# Substitutions in a minibinder against YtxJ

The target was the bacillithiol system redox-active protein YtxJ from an unclassified Paenibacillus.

Target sequence (possibly one domain of the protein): MIHVIQTLAELDAQIIQSQSIPTFIFKHSTRCGTSRNAHARVQQFIETITQEGHSFHLVMVRVIEEREISNEISRRFSIIHQSPQILLIRNGQLVWHASHQQIDPAQMRLALLGKL

Starting minibinder: QPTERELRRNARYFANNAESEDDLDDYFDYLAPDVAGDRRLAKLLEKLYRKAKRKLKAKLARKRKRR

The predicted pose of the binder on its target:
Amino acid sequence: MIHVIQTLAELDAQIIQSQSIPTFIFKHSTRCGTSRNAHARVQQFIETITQEGHSFHLVMVRVIEEREISNEISRRFSIIHQSPQILLIRNGQLVWHASHQQIDPAQMRLALLGKL
Amino acid sequence: QPTERELRRNARYFANNAESEDDLDDYFDYLAPDVAGDRRLAKLLEKLYRKAKRKLKAKLARKRKRR
């Protein structure tokens, strides 16, 4: 359901798109139970926010399979790699991020709405 | 490939800020393939891991005692 980006060109497109629509990038590992639990919480966020009618985009990077993209995110936004990790990009800028247990639907909602 | 400066900075970050040993272990396991082809960086990574883990263990133990 969540679109997995697989090329650096797709990463660039998401960053450009963030000038118009706030964009989450979810870094995920299928080999980690913590990441599976975070994936479920991100799905809950999507369902809640879509019901509320807020505009956003959300894409996924599999940190092992798309390692080059995962590393480029860390370099471009000057953020230390963690997995699971979610980033909110607005106007090409990292405006909020969370990792591990801090990935929380209520916090993601507040971040999207600019209330953090 | 990460630089020596980046490895030192990130190891210090996890020693000071990780909420669990698993978070620190996940970072170092993720990074190991990136340095595997450079013997000097691989040795540095191992040294930094051991130091960071000792510091984090001590920090987490102190937090548990304070409650």

All structures and binding outcomes described here were predicted computationally rather than measured.

## p.Tyr27Phe

The p.Tyr27Phe candidate looked like a worse predicted binder than the reference, which was initially the starting design. Tyr27, in the binder's second helix, had only grazed target Ile80 and His81. The candidate could not be placed with confidence, so any role for the lost hydroxyl remained uncertain.

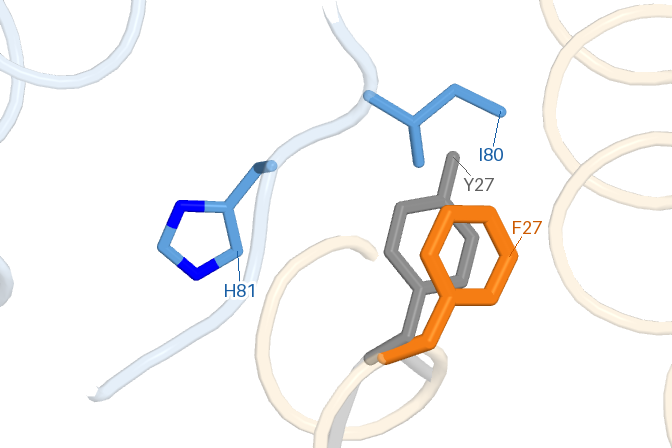
p.Tyr27Phe laid onto the earlier design's pose near target Ile80 and His81, with the old side chain gray, the new one orange and target residues blue. Here and below, any dashes link polar atoms that lie close in one sampled model; the description keeps to bonds found in a majority of the models.

## p.Glu19Phe

The p.Glu19Phe substitution made predicted binding weaker. Glu19, in a binder loop, had formed a hydrogen bond with target Gln102. No reliable pose emerged, but a phenyl ring cannot replace that bond, suggesting a need for a polar side chain here.

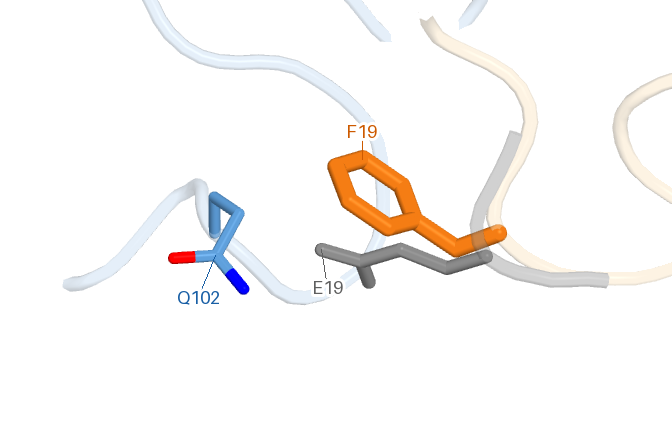
p.Glu19Phe laid onto the earlier design's pose, with target Gln102.

## p.Leu31Glu

With p.Leu31Glu applied, modelled binding to the target was reduced. Leu31, in the binder's second helix, had lightly brushed target Arg67. Although glutamate can pair with arginine, the candidate had no dependable pose and gave no evidence of such a pairing.

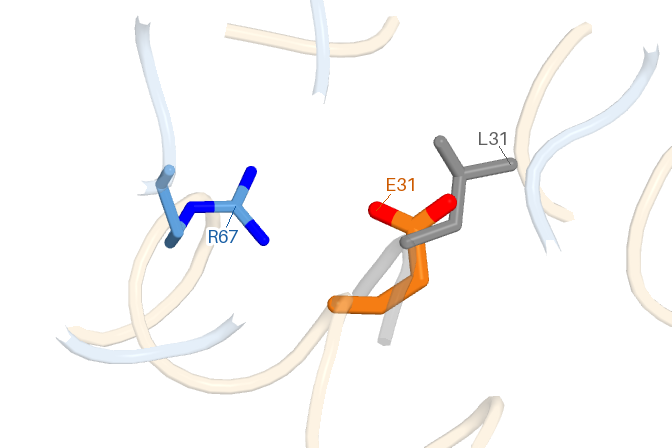
p.Leu31Glu with target Arg67.

## p.Asp34Asn

With p.Asp34Asn, the predicted complex seemed more loosely bound. Asp34, further along the same binder helix, had formed a salt bridge with target Arg67. The new pose was uncertain, but asparagine is nearly the same size and lacks the charge, so the salt bridge probably mattered.

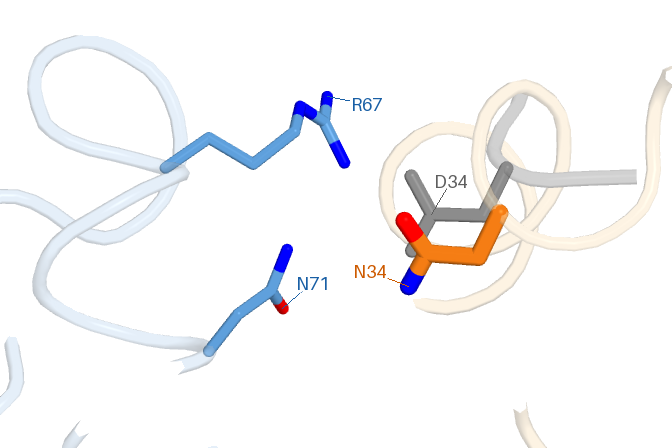
p.Asp34Asn with target Arg67 and Asn71.

## p.Tyr30Ser

Carrying p.Tyr30Ser, the binder was predicted to engage the target far less readily. Tyr30, in the second helix, had rested against target Val63, Arg67 and His81, with hydrogen bonds to Ser70 and Asn71 and a backbone-mediated one to Arg67. The candidate had no trustworthy pose. Serine retains a hydroxyl but presumably lacked the bulk and reach to serve this site.

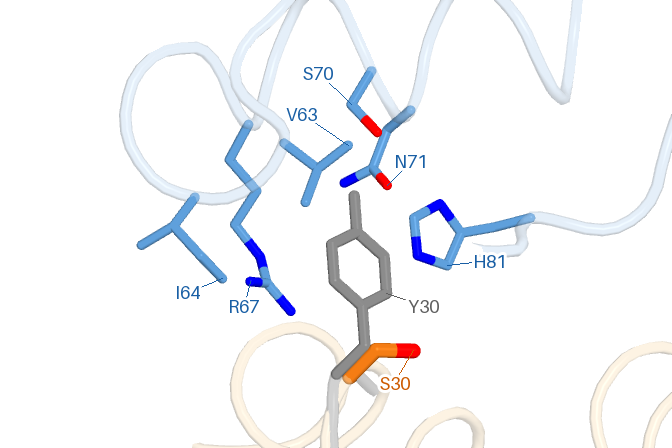
p.Tyr30Ser laid onto the earlier design's pose, with target Val63, Ile64, Arg67, Ser70, Asn71 and His81.

## p.Tyr30His

For p.Tyr30His, binding was expected to fall sharply relative to the reference. Histidine offered a ring and polar atoms, yet its placement was also unresolved. Together with the serine result, this suggested that the site favored tyrosine's combination of a larger ring and a far-reaching hydroxyl.

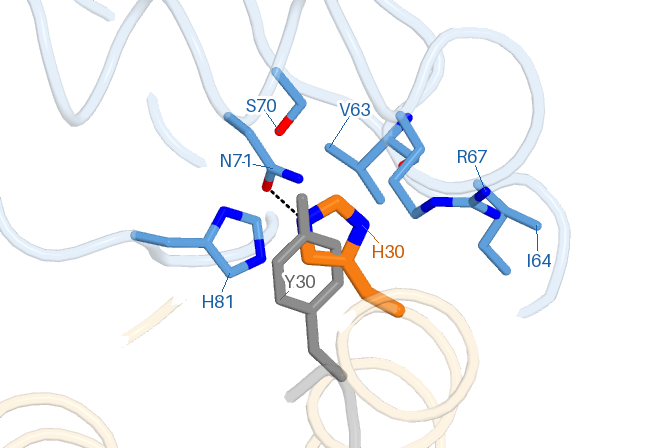
p.Tyr30His with target Val63, Ile64, Arg67, Ser70, Asn71 and His81.

## p.Tyr27Glu

The p.Tyr27Glu candidate looked like a far better predicted binder and became the reference. Whereas tyrosine had been peripheral, Glu27 lay against target Gln82 and formed hydrogen bonds with the Ser83 backbone and His100. A flexible side chain tipped with hydrogen-bond acceptors apparently suited this polar loop surface better than either aromatic residue.

The surrounding interface also shifted. Binder Tyr13 gained packing against target Gln82, Asn17 a backbone-mediated bond to target His100, and Glu19 a bond to the target Gln101 backbone. Binder Asn10 and Phe14 lost contact with target Ile80, and Phe14 also left Gln82.

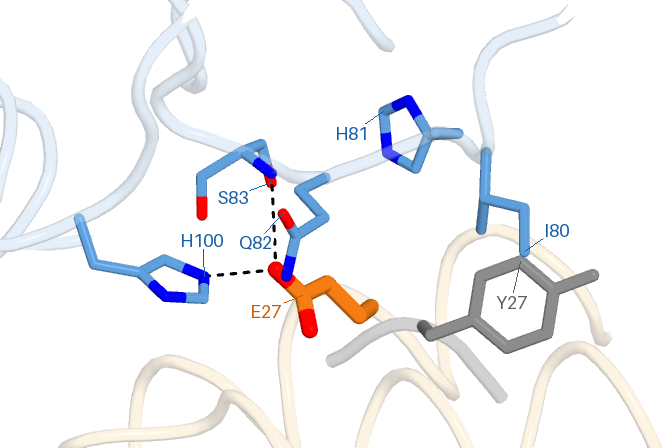
p.Tyr27Glu with target Ile80, His81, Gln82, Ser83 and His100.

## p.Asp23Asn

The p.Asp23Asn substitution made predicted binding stronger and was carried forward with Glu27. Like the aspartate, Asn23 in the binder's second helix packed against and hydrogen-bonded to target His100, but it also touched target Thr34. Elsewhere, binder Phe14 met target His81, Glu19 met His100, and Ser20 bonded to Thr34. A neutral amide may have preserved polar contact while easing repulsion among the binder's Asp22, Asp26 and Glu27.

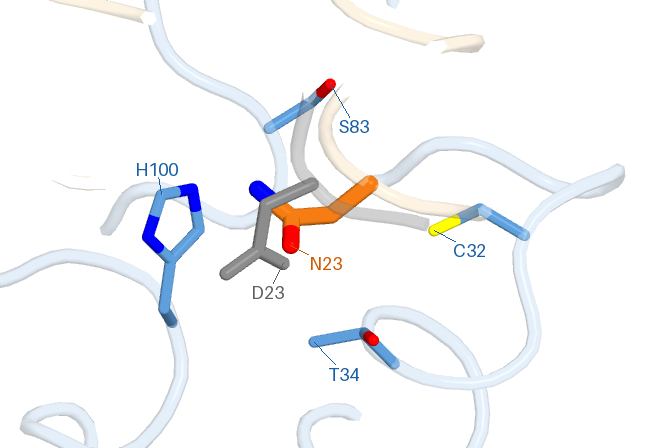
p.Asp23Asn with target Cys32, Thr34, Ser83 and His100.

## p.Leu31Ala

With p.Leu31Ala applied, modelled binding was greatly reduced. Alanine lost the leucine's marginal contact with target Arg67. Binder Arg9 left target Ile80, and Asp22 lost its bonds to the target backbone at Gly33 and Thr34, although Phe14 regained Ile80 and Gln82, and Glu27 bonded to His81. Because glutamate had also fared worse, Leu31 may have supported the binder's own helical packing, a role its target contacts would not reveal.

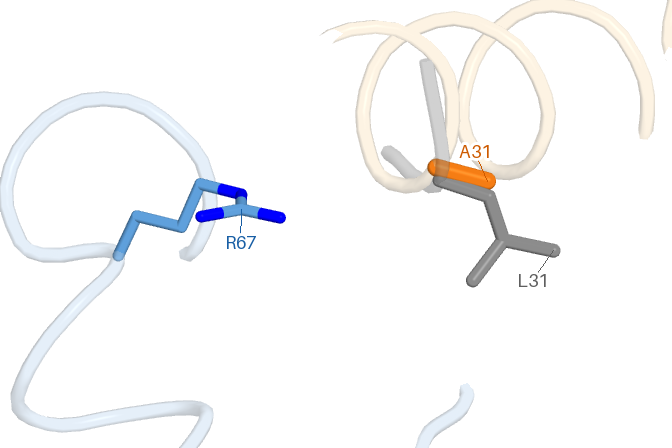
p.Leu31Ala with target Arg67.

## p.Asp22Glu/p.Glu27Asn

With p.Asp22Glu/p.Glu27Asn, the predicted complex seemed much more loosely bound. In the binder's second helix, Asp22 had bonded to target Thr34 and to the backbone of Gly33 and Thr34. The longer Glu22 kept only the Gly33 bond and leaned on target Cys32. The shorter Asn27 still bonded to the target Ser83 backbone but lost Gln82 and His100, and binder Asn17 also lost its bond to His100. Side-chain length plausibly mattered at both positions, but their contributions could not be separated.

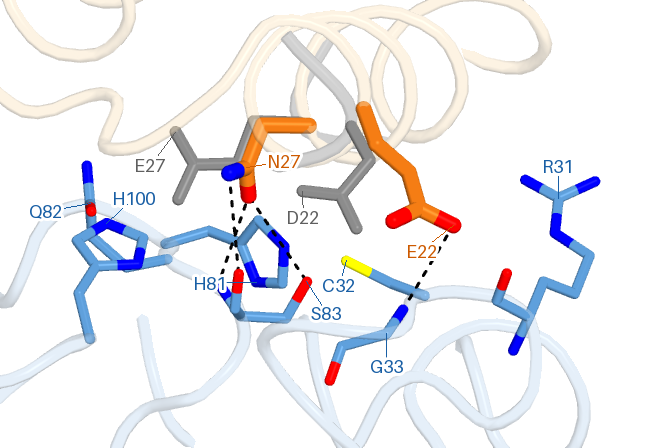
p.Asp22Glu/p.Glu27Asn with target Arg31, Cys32, Gly33, His81, Gln82, Ser83 and His100.

## p.Arg12Asn/p.Asp26His

Carrying p.Arg12Asn/p.Asp26His, the binder was predicted to engage the target far less readily. Position 12, in the first helix, had no persistent target contact before or after. Asp26, in the second, had bonded to target Ser29 and Ser83 while resting on Cys32. His26 kept Cys32 but exchanged the serine bonds for packing and a backbone bond with target Arg31. Binder Phe14, Ser20 and Asp22 also lost contacts with target His81, Thr34 and Gly33, respectively. The missing serine bonds offered a likely explanation, although this pair alone could not establish it.

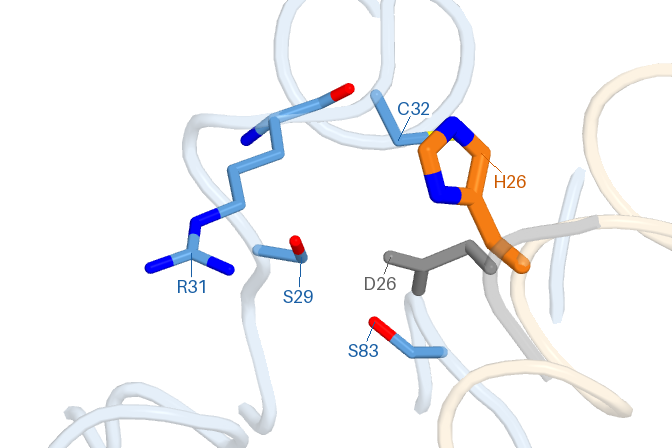
p.Asp26His with target Ser29, Arg31, Cys32 and Ser83.

## p.Phe14Tyr/p.Asn17Thr

For p.Phe14Tyr/p.Asn17Thr, binding was expected to increase, and both first-helix substitutions entered the reference. Phe14 had packed only against target His81, whereas Tyr14 spanned Ile80, His81 and Gln82 and bonded to the His81 backbone. Thr17 preserved the backbone-mediated bond to target His100 and added a hydrogen bond to Gln82.

These gains apparently outweighed lost contacts of binder Glu19 with target His100, Ser20 with Thr34, and Tyr30 with Ser70 (packing only). Each substitution introduced a hydroxyl suited to a polar loop, but neither could be credited individually.

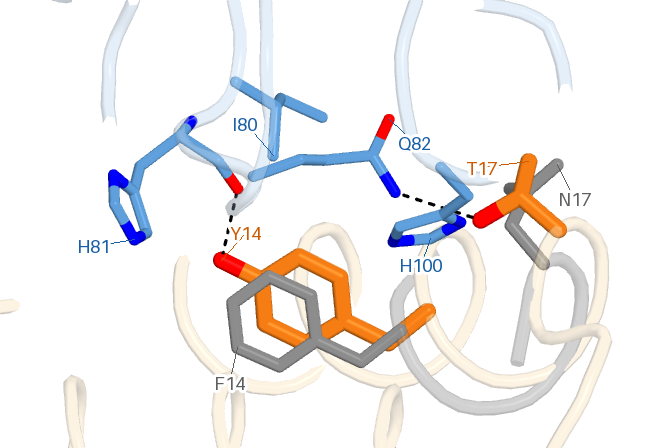
p.Phe14Tyr/p.Asn17Thr with target Ile80, His81, Gln82 and His100.

## p.Asp26His

Alone, p.Asp26His looked like a far worse predicted binder than the reference. Histidine retained packing against target Cys32 but lost the bonds to Ser29 and Ser83, and binder Thr17 lost its bond to target His100. This substitution was therefore sufficient for a large decline without p.Arg12Asn. A compact carboxylate probably fitted the two serines better than an imidazole ring.

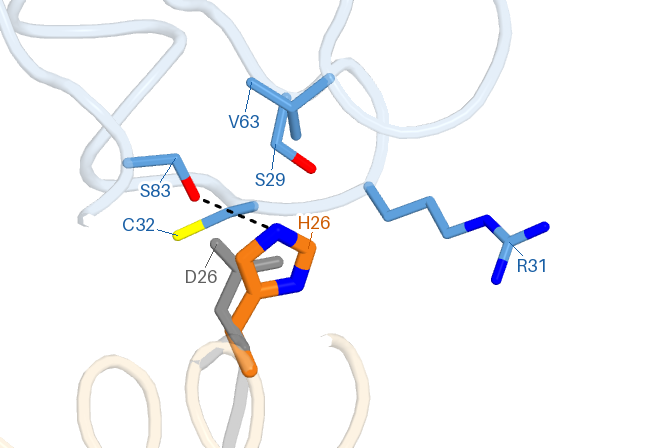
p.Asp26His with target Ser29, Arg31, Cys32, Val63 and Ser83.

## p.Leu56Ala

The p.Leu56Ala substitution made predicted binding much weaker. Neither residue at this third-helix position had lasting contact with the target. Nevertheless, binder Glu19 lost its bond to target Gln102 and Asp26 its bond to Ser83, while binder Asp29 gained a salt bridge with target Arg31. Direct contacts could not explain the result, but removing hydrophobic bulk may have loosened the fold that positioned the binding helices.

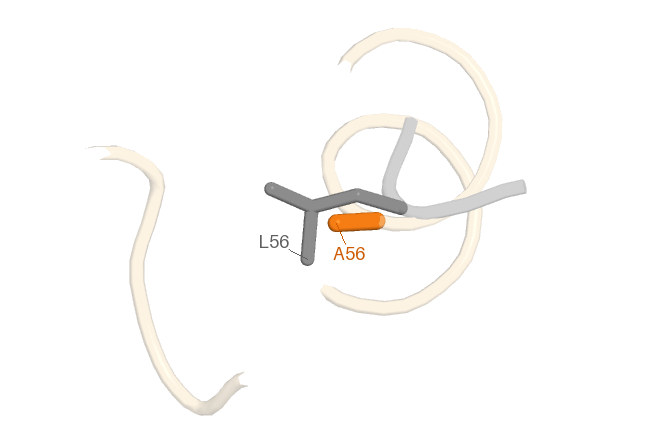
p.Leu56Ala, with no target residue close enough to be drawn.

## p.Glu19Gln

With p.Glu19Gln applied, modelled binding was reduced. Gln19 kept the glutamate's packing and backbone bond with target Gln101 but lost the bond to Gln102, while binder Ser20 regained its bond to target Thr34. Since phenylalanine had also fared worse, this loop position appeared to favor a carboxylate, whose two oxygens can both accept hydrogen bonds.

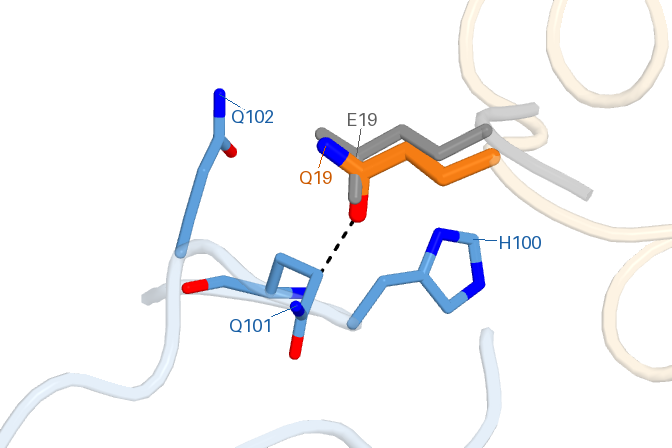
p.Glu19Gln with target His100, Gln101 and Gln102.

## p.Glu27Met

With p.Glu27Met, the predicted complex seemed much more loosely bound. Methionine packed against target Gln82 and His100 but lost the hydrogen bonds to Ser83 and His100. Binder Tyr14, Thr17 and Glu19 also lost contacts with target Gln82, His100 and Gln102, respectively. Binder Asn23 gained contacts with target Thr34 and the Ser83 backbone, and Glu19 with His100, but these did not compensate. Reach without a strong hydrogen-bond acceptor was apparently insufficient.

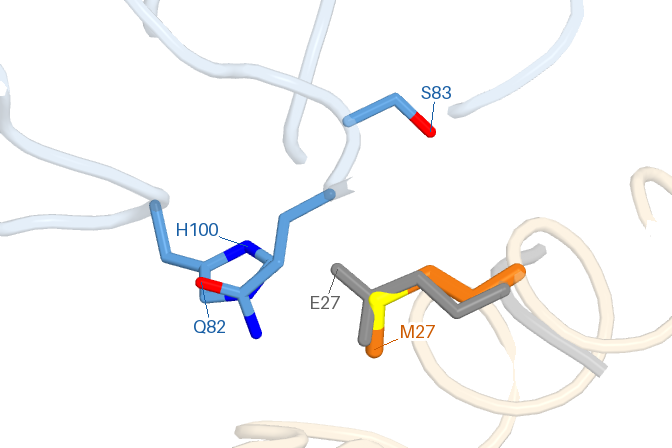
p.Glu27Met with target Gln82, Ser83 and His100.

## What the predictions favored at YtxJ

The best design was p.Phe14Tyr/p.Asn17Thr/p.Asp23Asn/p.Tyr27Glu. It was predicted to bind far better than the starting design, with a confidently modelled interface.

Final sequence: QPTERELRRNARYYANTAESEDNLDDEFDYLAPDVAGDRRLAKLLEKLYRKAKRKLKAKLARKRKRR

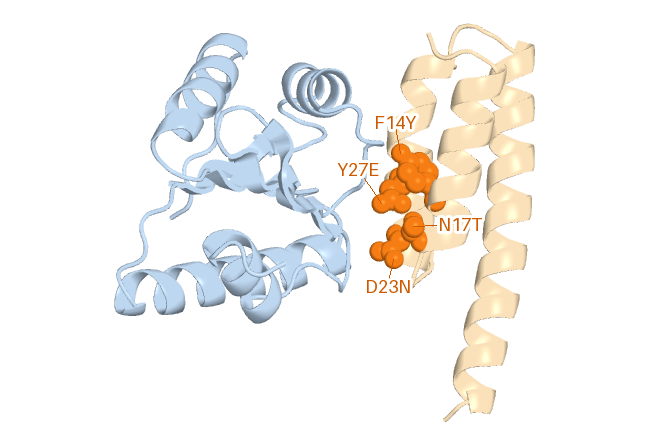
The whole final complex, with the target pale blue, the binder pale orange and the side chains that differ from the start as orange spheres.

The predictions favored a second helix pairing an aromatic anchor with well-placed polar groups. Binder Tyr30 supplied a ring against target Val63, Arg67 and His81 and hydrogen bonds to Ser70 and Asn71, while binder Pro33 packed against Arg67 and Asp34 paired with its charge. Carboxylates were preferred at binder position 26, for target Ser29 and Ser83, and at 27, for the Ser83 backbone and His100. A neutral amide was preferred at 23, beside His100. Binder Asp22 bonded to target Thr34, although it was never varied alone.

Outside that helix, the predictions favored binder Glu19 facing target Gln101 and Gln102, and the pair Tyr14 and Thr17 along the target's Ile80–Gln82 loop, where binder Arg9 and Tyr13 added packing. They disfavored replacing the carboxylates at binder positions 19, 26, 27 and 34, shrinking Tyr30, or removing the hydrophobic bulk of Leu31 and Leu56, even though those leucines made little or no contact with the target.